Side-chain changes in a nanobody against a Propionibacteriales NUDIX hydrolase

The nanobody covers a patch of this NUDIX hydrolase made up of one face of a helix, a short strand and two loop segments. The surface mixes aliphatic side chains with charged and polar ones. All structures and changes in binding described here are computer predictions, with no laboratory measurement behind them.

Target sequence: MVTWDMFGGGESVGVLALTPERRVVCVRQFRPGPDRVVLNIPGGFVEPGETPEQAGVRELTEETGYVSDDLTHVATAMSASSTSRRHVVIARDAQPLGSQRLDEYEDCEPVVLDVAEVRAELRAGRMTGNELVYLALDHAHLL

Starting nanobody: EVQLVESGGGLVQAGGSLRLSCVASGITLSRRVRAWYRQPPGNERDWVATIVYGPTFYADSVKGRFTVSRDNAKNTLYLQMNSLEPEDTATYYCWDLRDQIWGQGTLVTVSS

Computed backbone of the complex, before any changes:
Amino acid sequence: MVTWDMFGGGESVGVLALTPERRVVCVRQFRPGPDRVVLNIPGGFVEPGETPEQAGVRELTEETGYVSDDLTHVATAMSASSTSRRHVVIARDAQPLGSQRLDEYEDCEPVVLDVAEVRAELRAGRMTGNELVYLALDHAHLL
Amino acid sequence: EVQLVESGGGLVQAGGSLRLSCVASGITLSRRVRAWYRQPPGNERDWVATIVYGPTFYADSVKGRFTVSRDNAKNTLYLQMNSLEPEDTATYYCWDLRDQIWGQGTLVTVSS
Repeated sequence: MVTWDMFGGGESVGVLALTPERRVVCVRQFRPGPDRVVLNIPGGFVEPGETPEQAGVRELTEETGYVSDDLTHVATAMSASSTSRRHVVIARDAQPLGSQRLDEYEDCEPVVLDVAEVRAELRAGRMTGNELVYLALDHAHLL
Repeated sequence: EVQLVESGGGLVQAGGSLRLSCVASGITLSRRVRAWYRQPPGNERDWVATIVYGPTFYADSVKGRFTVSRDNAKNTLYLQMNSLEPEDTATYYCWDLRDQIWGQGTLVTVSS
């Protein structure tokens, strides 16, 4: 997922992926220096010919190995300083494909958190993409 | 009432090709996440390939050799397997995410 709008009006998607237990599939990255964990939701650019749902499930699966067939495009956020469109997709009943994908993300790994944990990370400023995450939680009635 | 039936397995020499089919009844495949798994003799079931709406995903061991596809008109999922190796010997299963349903499997044996 892109935390900054692209000049020229590109499209991106962020995915709030919920497991059947109503936990959130996030992406954790380790930064240089102190071992800092930076959280985000899965996401990225929408490719030509994709709907937001298609881009969302592609990015979710590529970044975390989780899949879902229950995706809804719930919002599009825009910035006053950019014409970029940032789509918000909720993916429900997200489940992993298998364990072998976890071994391939040494600097970036999926992590499954309770909604309360996600909200705590948002409040603490440790989660990027916060605007889209709040929009998704609001639409999912999890705030 | 939902059923998945695999077919197309058999004996093939290394380097050969097979196409597996998974026919679904009681559901429409077009909007579902569907996958192929395989269970080698004496081992656990391993993920092989998944089709998600449009995108496809493959295990590293089969990437470049196997292709998953679907035919919505026939309600059928396919696995095209090329450049088969003895390590591909397994019972191959079709799986549906939404209903958590497996087919009965089709045996593929690759001889050296």

Residues are numbered sequentially along each chain, not by an antibody scheme. Every change is made in the binder, and each variant is built on and compared with the working design, the best one so far.

1. L97->G and R98->Y change CDR3, where binder L97 rests against target V67, S68 and Q95 and R98 grazes target D69. The variant is predicted to be affinity-lowering and is dropped. It has no reliable bound structure. Glycine removes the leucine's packing surface, a plausible cost that cannot be separated from the effect of the tyrosine.

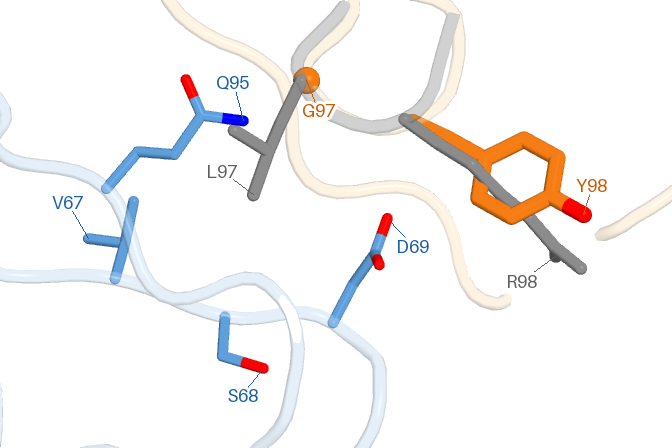
L97->G and R98->Y, laid onto the earlier design's pose beside target V67, S68, D69 and Q95, with old side chains gray, new ones orange and target residues blue. Each close-up shows one of several predicted models, with close polar atoms joined by dashes; a bond that most other predictions lack is treated as absent in the text.

2. P55->T replaces a CDR2 proline lying against target R58, while L97->Y replaces the leucine on target V67, S68 and Q95. The modelled grip is looser than before, and neither change is kept. The binder cannot be placed with confidence, and either residue could be responsible.

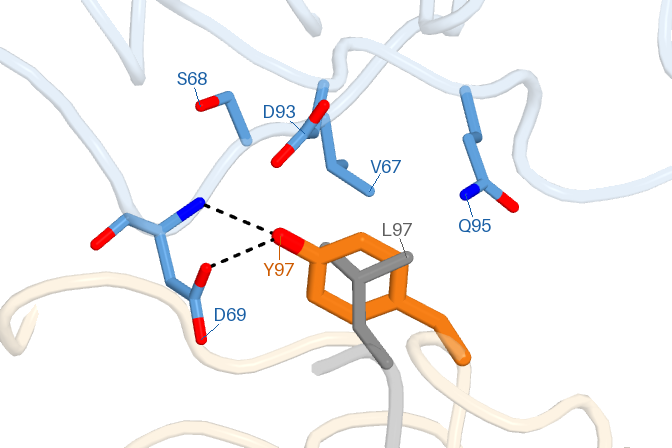
L97->Y beside target V67, S68, D69, D93 and Q95.

3. V52->I enlarges a CDR2 side chain touching target V57, and L97->S shortens the CDR3 leucine. Judged against the working design, the predicted hold is weaker, so both are discarded. The binding geometry is uncertain. Serine offers little nonpolar surface to target V67, though isoleucine may also crowd the helix.

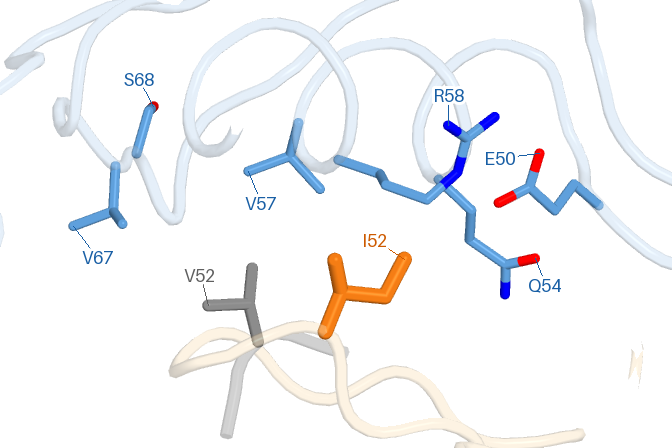
V52->I near target Q54, V57, R58 and V67.

4. L97->P alone changes the contact with target V67, S68 and Q95. Predicted affinity falls, and leucine stays. No dependable complex emerges. Proline is nonpolar, but it has less reach and constrains the backbone, and either could spoil the fit.

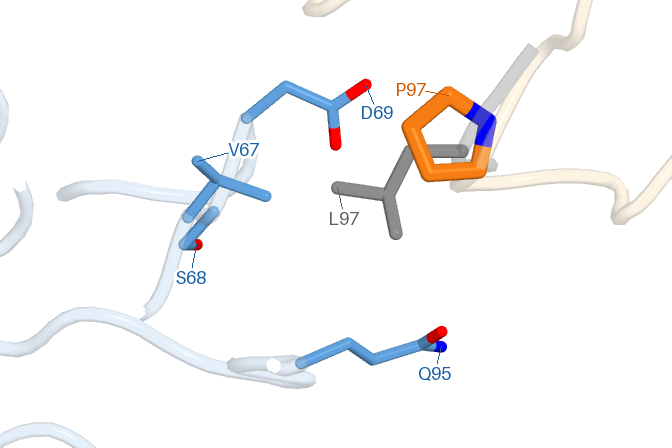
L97->P beside target V67, S68, D69 and Q95.

5. Y53->A and F57->L remove two CDR2 rings. Y53 lies against target V57, D69 and L71 and hydrogen-bonds to the D69 backbone, while F57 covers target T61 and E62. With these changes the complex is expected to form less readily, and both are dropped. Its arrangement is unresolved, but the smaller side chains probably cover less of the helix.

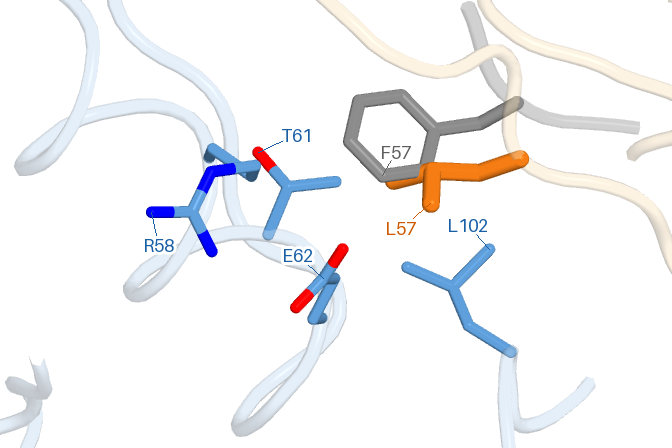
F57->L near target R58, T61, E62 and L102.

6. R32->N replaces a CDR1 arginine that brushes target D69. Y53->F removes the hydroxyl from the ring beside target V57, D69 and L71, and F57->Y adds one to the ring on target T61 and E62. Computed binding goes down, and the working design stands. No trustworthy placement is found. Keeping both rings aromatic is not enough in this combination, although the asparagine could be the cause.

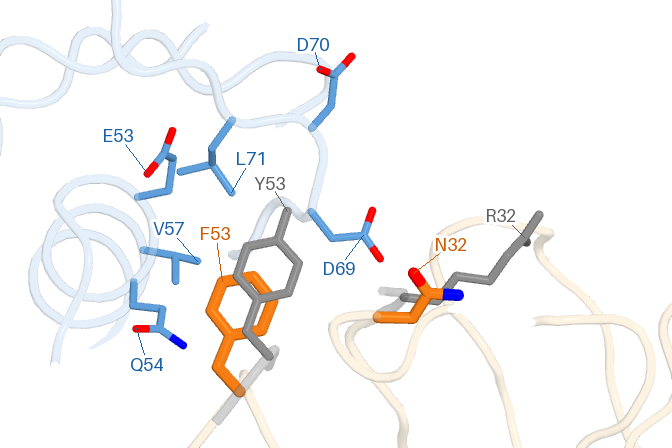
Y53->F and R32->N with target E53, Q54, V57, D69, D70 and L71.

7. R31->G removes a CDR1 side chain at a position only marginally touching target D69. The variant is predicted to be affinity-enhancing and becomes the working design. Glycine keeps the same faint contact, so the contacts do not explain the gain. Greater backbone freedom in CDR1 is one possibility.

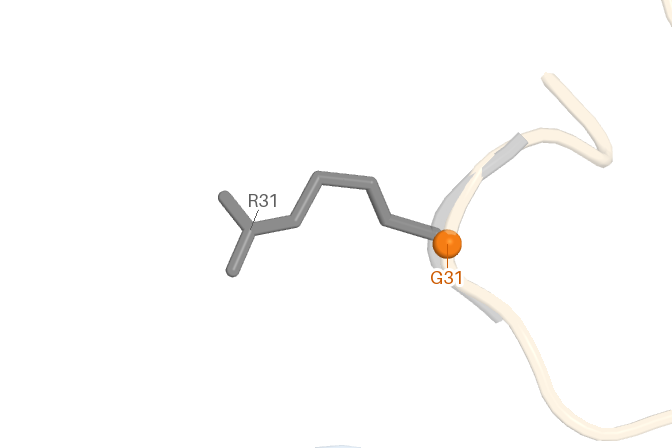
R31->G, with no target residue close enough to be drawn.

8. T50->M and P55->D change CDR2 residues touching target L97 and R58, respectively. L97->N changes the binder's own leucine, which now meets target V67, S68, D69 and Q95. The modelled grip is far looser than before, and all three are dropped. No credible docking remains. Asparagine resembles leucine in size but is polar, which may suit target V67 poorly, though its share of the loss is unknown.

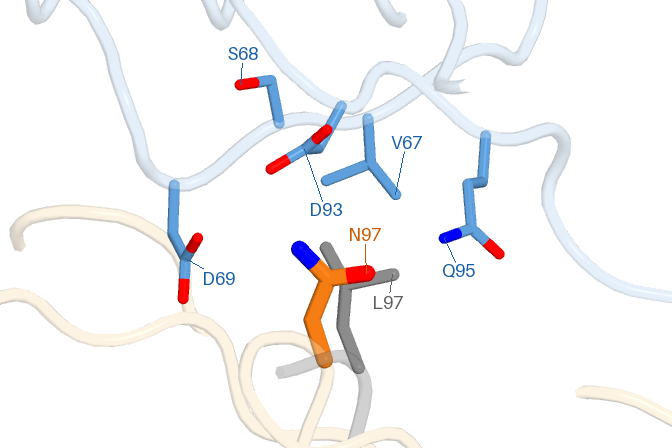
L97->N beside target V67, S68, D69, D93 and Q95.

9. R32->D reverses a charge at the edge of target D69, Y58->F alters a CDR2 residue skimming target L102, and L97->F puts a ring in the leucine's site by target V67 and Q95. The predicted hold is looser, and the variant is set aside. Its position on the target is uncertain. Repulsion between the two aspartates and a poorly fitting ring at 97 are both possible causes.

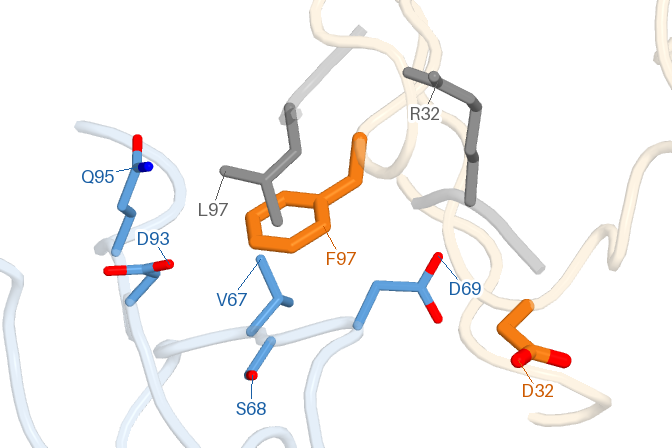
L97->F and R32->D with target V67, S68, D69, D93 and Q95.

10. P55->S alone replaces the CDR2 proline against target R58. Predicted affinity rises sharply, and the change is carried forward. Serine lies against the same arginine, so no new partner accounts for the gain. Releasing proline's backbone constraint may help CDR2 settle on the helix. The earlier threonine and aspartate do not test this idea, since both came with changes at binder 97.

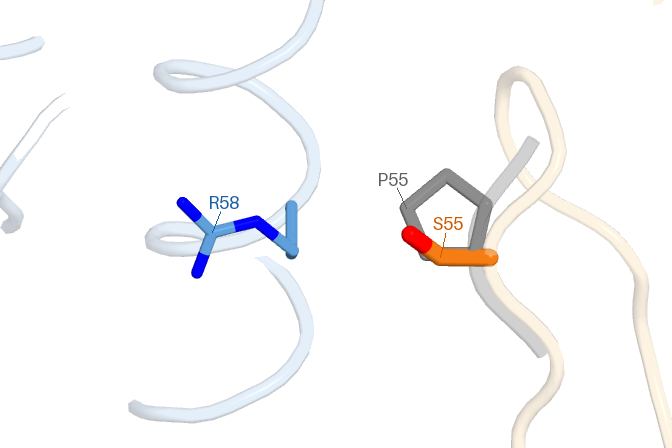
P55->S beside target R58.

11. L97->Y, this time alone, replaces the leucine on target V67, S68 and Q95. The complex is expected to form much less readily, and leucine is retained. No convincing bound arrangement is found. The result suggests that a long, flat ring cannot substitute for a branched aliphatic side chain here.

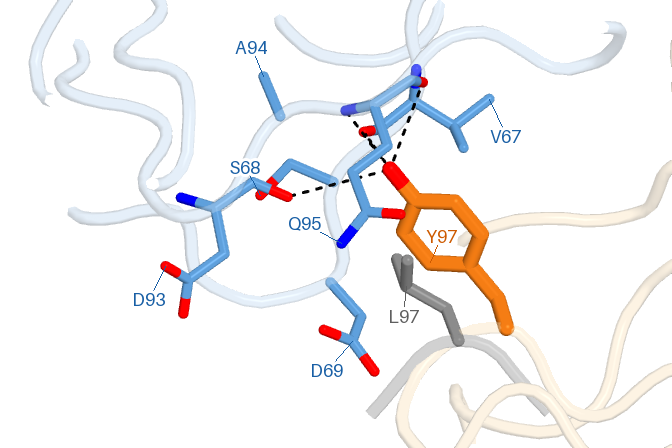
L97->Y near target V67, S68, D69, D93, A94 and Q95.

12. V33->L enlarges a CDR1 residue on target V67 and D69. F57->M replaces the ring spanning target R58, T61, E62 and L102, and W95->S removes a CDR3 tryptophan in slight contact with target L97. Computed binding goes down, and none is kept. L33 preserves the valine's contacts, but M57 reaches only target T61, S95 has no steady partner, and the binder shifts. Binder Y53 gains hydrogen bonds to target Q54 and L71, while binder W47, S55 and L97 lose contact with target L102, R58 and V67, respectively. Reduced coverage of the helix probably contributes to the loss.

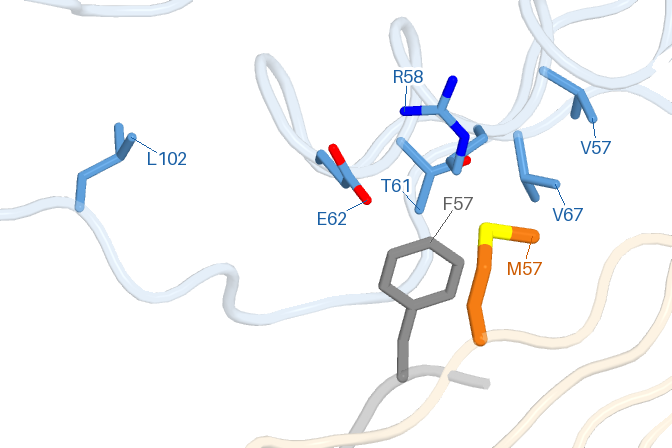
F57->M with target V57, R58, T61, E62, V67 and L102.

13. V33->A trims the side chain on target V67 and D69, and T50->L enlarges the one on target L97. The variant is predicted to be affinity-enhancing and becomes the working design. A33 gives up target V67 but keeps its packing and backbone hydrogen bond with D69, while L50 bridges target V67 and L97. Framework residue D46 of the binder gains hydrogen bonds to target S99, and binder S55 eases away from target R58. The pair may be complementary, with alanine making room for leucine to join two nonpolar target residues.

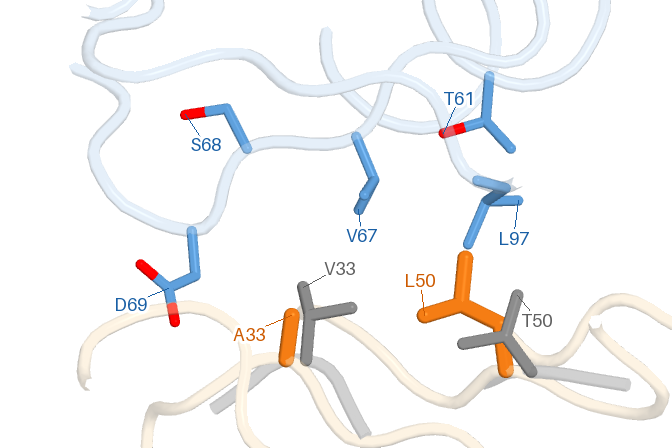
V33->A and T50->L with target T61, V67, S68, D69 and L97.

14. L97->T shortens the binder leucine that meets target V67, S68, D69 and Q95. The modelled grip is looser than before, and the change is dropped. Threonine only grazes target V67, D69 and Q95. Binder R98 gains contact with target D69, and a like-charge approach between binder D60 and target D103 disappears, but neither appears to offset the lost packing.

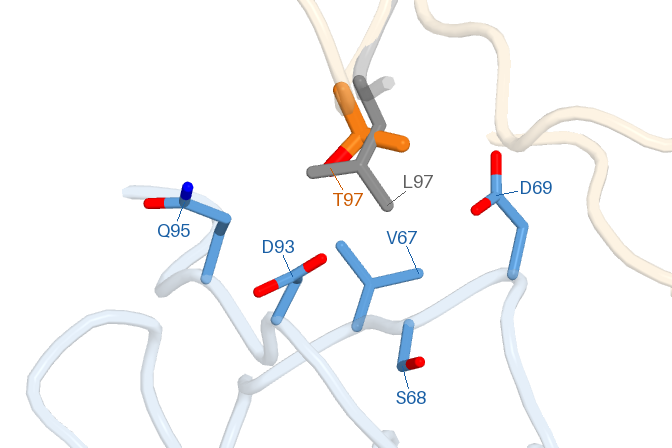
L97->T beside target V67, S68, D69, D93 and Q95.

15. A33->H enlarges the residue on target D69, and L50->N makes the bridge between target V67 and L97 polar. The predicted hold is weaker, so the working design is unchanged. H33 reaches target V67 and keeps the backbone bond to D69, but N50 touches only target L97, and binder D46 loses target S99. This reverses the contact gains of variant 13 and is consistent with a preference for a small residue at 33 beside a nonpolar one at 50.

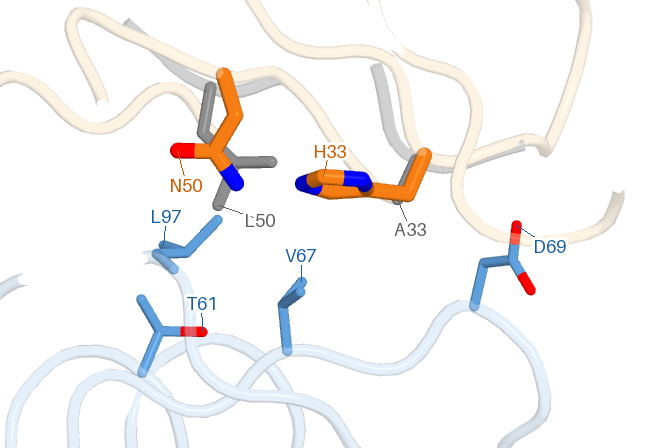
A33->H and L50->N with target T61, V67, D69 and L97.

16. L29->D changes a CDR1 residue with no steady partner, R32->K replaces the arginine brushing target D69, and A59->I enlarges a CDR2 residue just touching target Q100. Predicted affinity rises, and all three are carried forward. K32 lies against target D69 and hydrogen-bonds to it through the backbone, while D29 and I59 make no lasting contact. Binder D46 and W47 lose target Q100, and binder V52 loses target D69. A closer fit of lysine to the acidic residue is a plausible reason, but no variant isolates it.

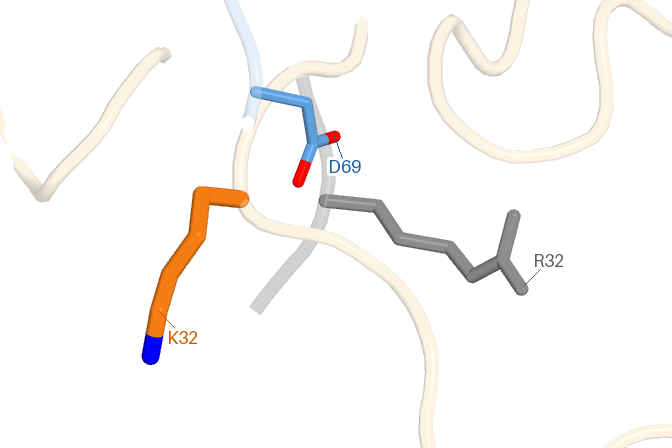
R32->K beside target D69.

17. G31->S and S55->N change residues that lightly touch target D69 and R58, respectively. The complex is expected to form about as readily, and the changes are not adopted. S31 stays peripheral, while N55 rests on target R58 and hydrogen-bonds to the target Q54 backbone. Binder D60 again approaches target D103, and this repulsion may cancel the benefit.

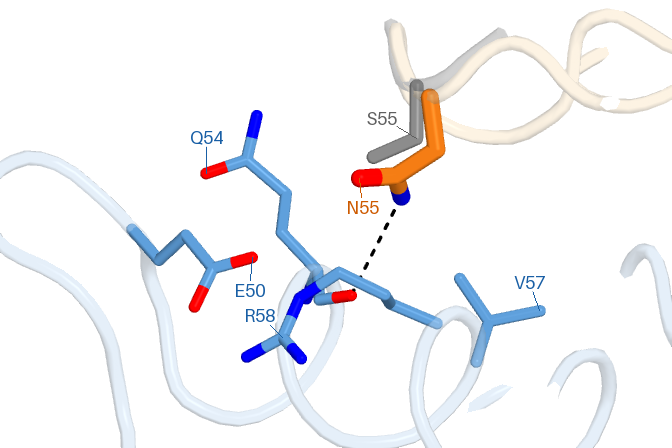
S55->N with target E50, Q54, V57 and R58.

The best design overall is variant 16, which carries L29->D, R31->G, R32->K, V33->A, T50->L, P55->S and A59->I. Its interface is modelled with confidence, and its predicted binding is far better than that of the starting nanobody.

Final sequence: EVQLVESGGGLVQAGGSLRLSCVASGITDSGKARAWYRQPPGNERDWVALIVYGSTFYIDSVKGRFTVSRDNAKNTLYLQMNSLEPEDTATYYCWDLRDQIWGQGTLVTVSS

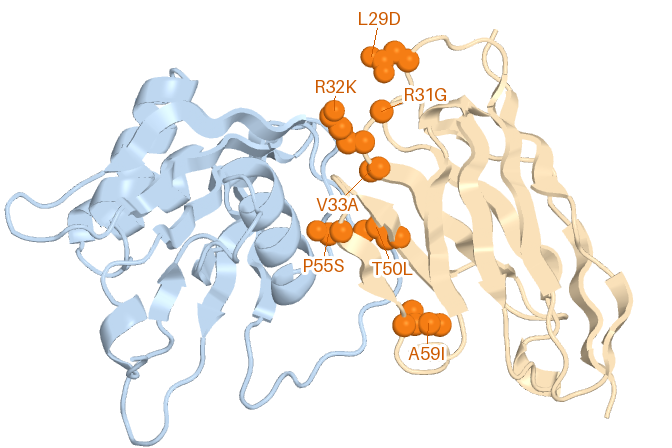
The final complex, with the target pale blue, the binder pale orange and side chains that differ from the start as orange spheres.

Against this target, the predictions favor aliphatic packing around target V67, bordered by hydrogen bonds. Leucine at binder 97, on target V67, S68, D69 and Q95, is the clearest preference. Proline, tyrosine and threonine each lower predicted binding alone, and no other replacement helps in combination. Leucine at binder 50, paired with alanine at 33, links target V67 and L97.

On the helix, the favored designs keep binder V52 and the rings of Y53 and F57, though these are changed only in combinations. Serine is strongly preferred to proline at binder 55, and glycine is preferred to arginine at 31. Binder K32 and A33 hold target D69 through backbone hydrogen bonds, while framework residues Y37, D46 and W47 engage the target loop from L97 to S99. The predictions argue against short, polar or aromatic residues at binder 97 and, less firmly, against removing the rings at 53 and 57, a polar residue at 50, or an acidic one beside target D69.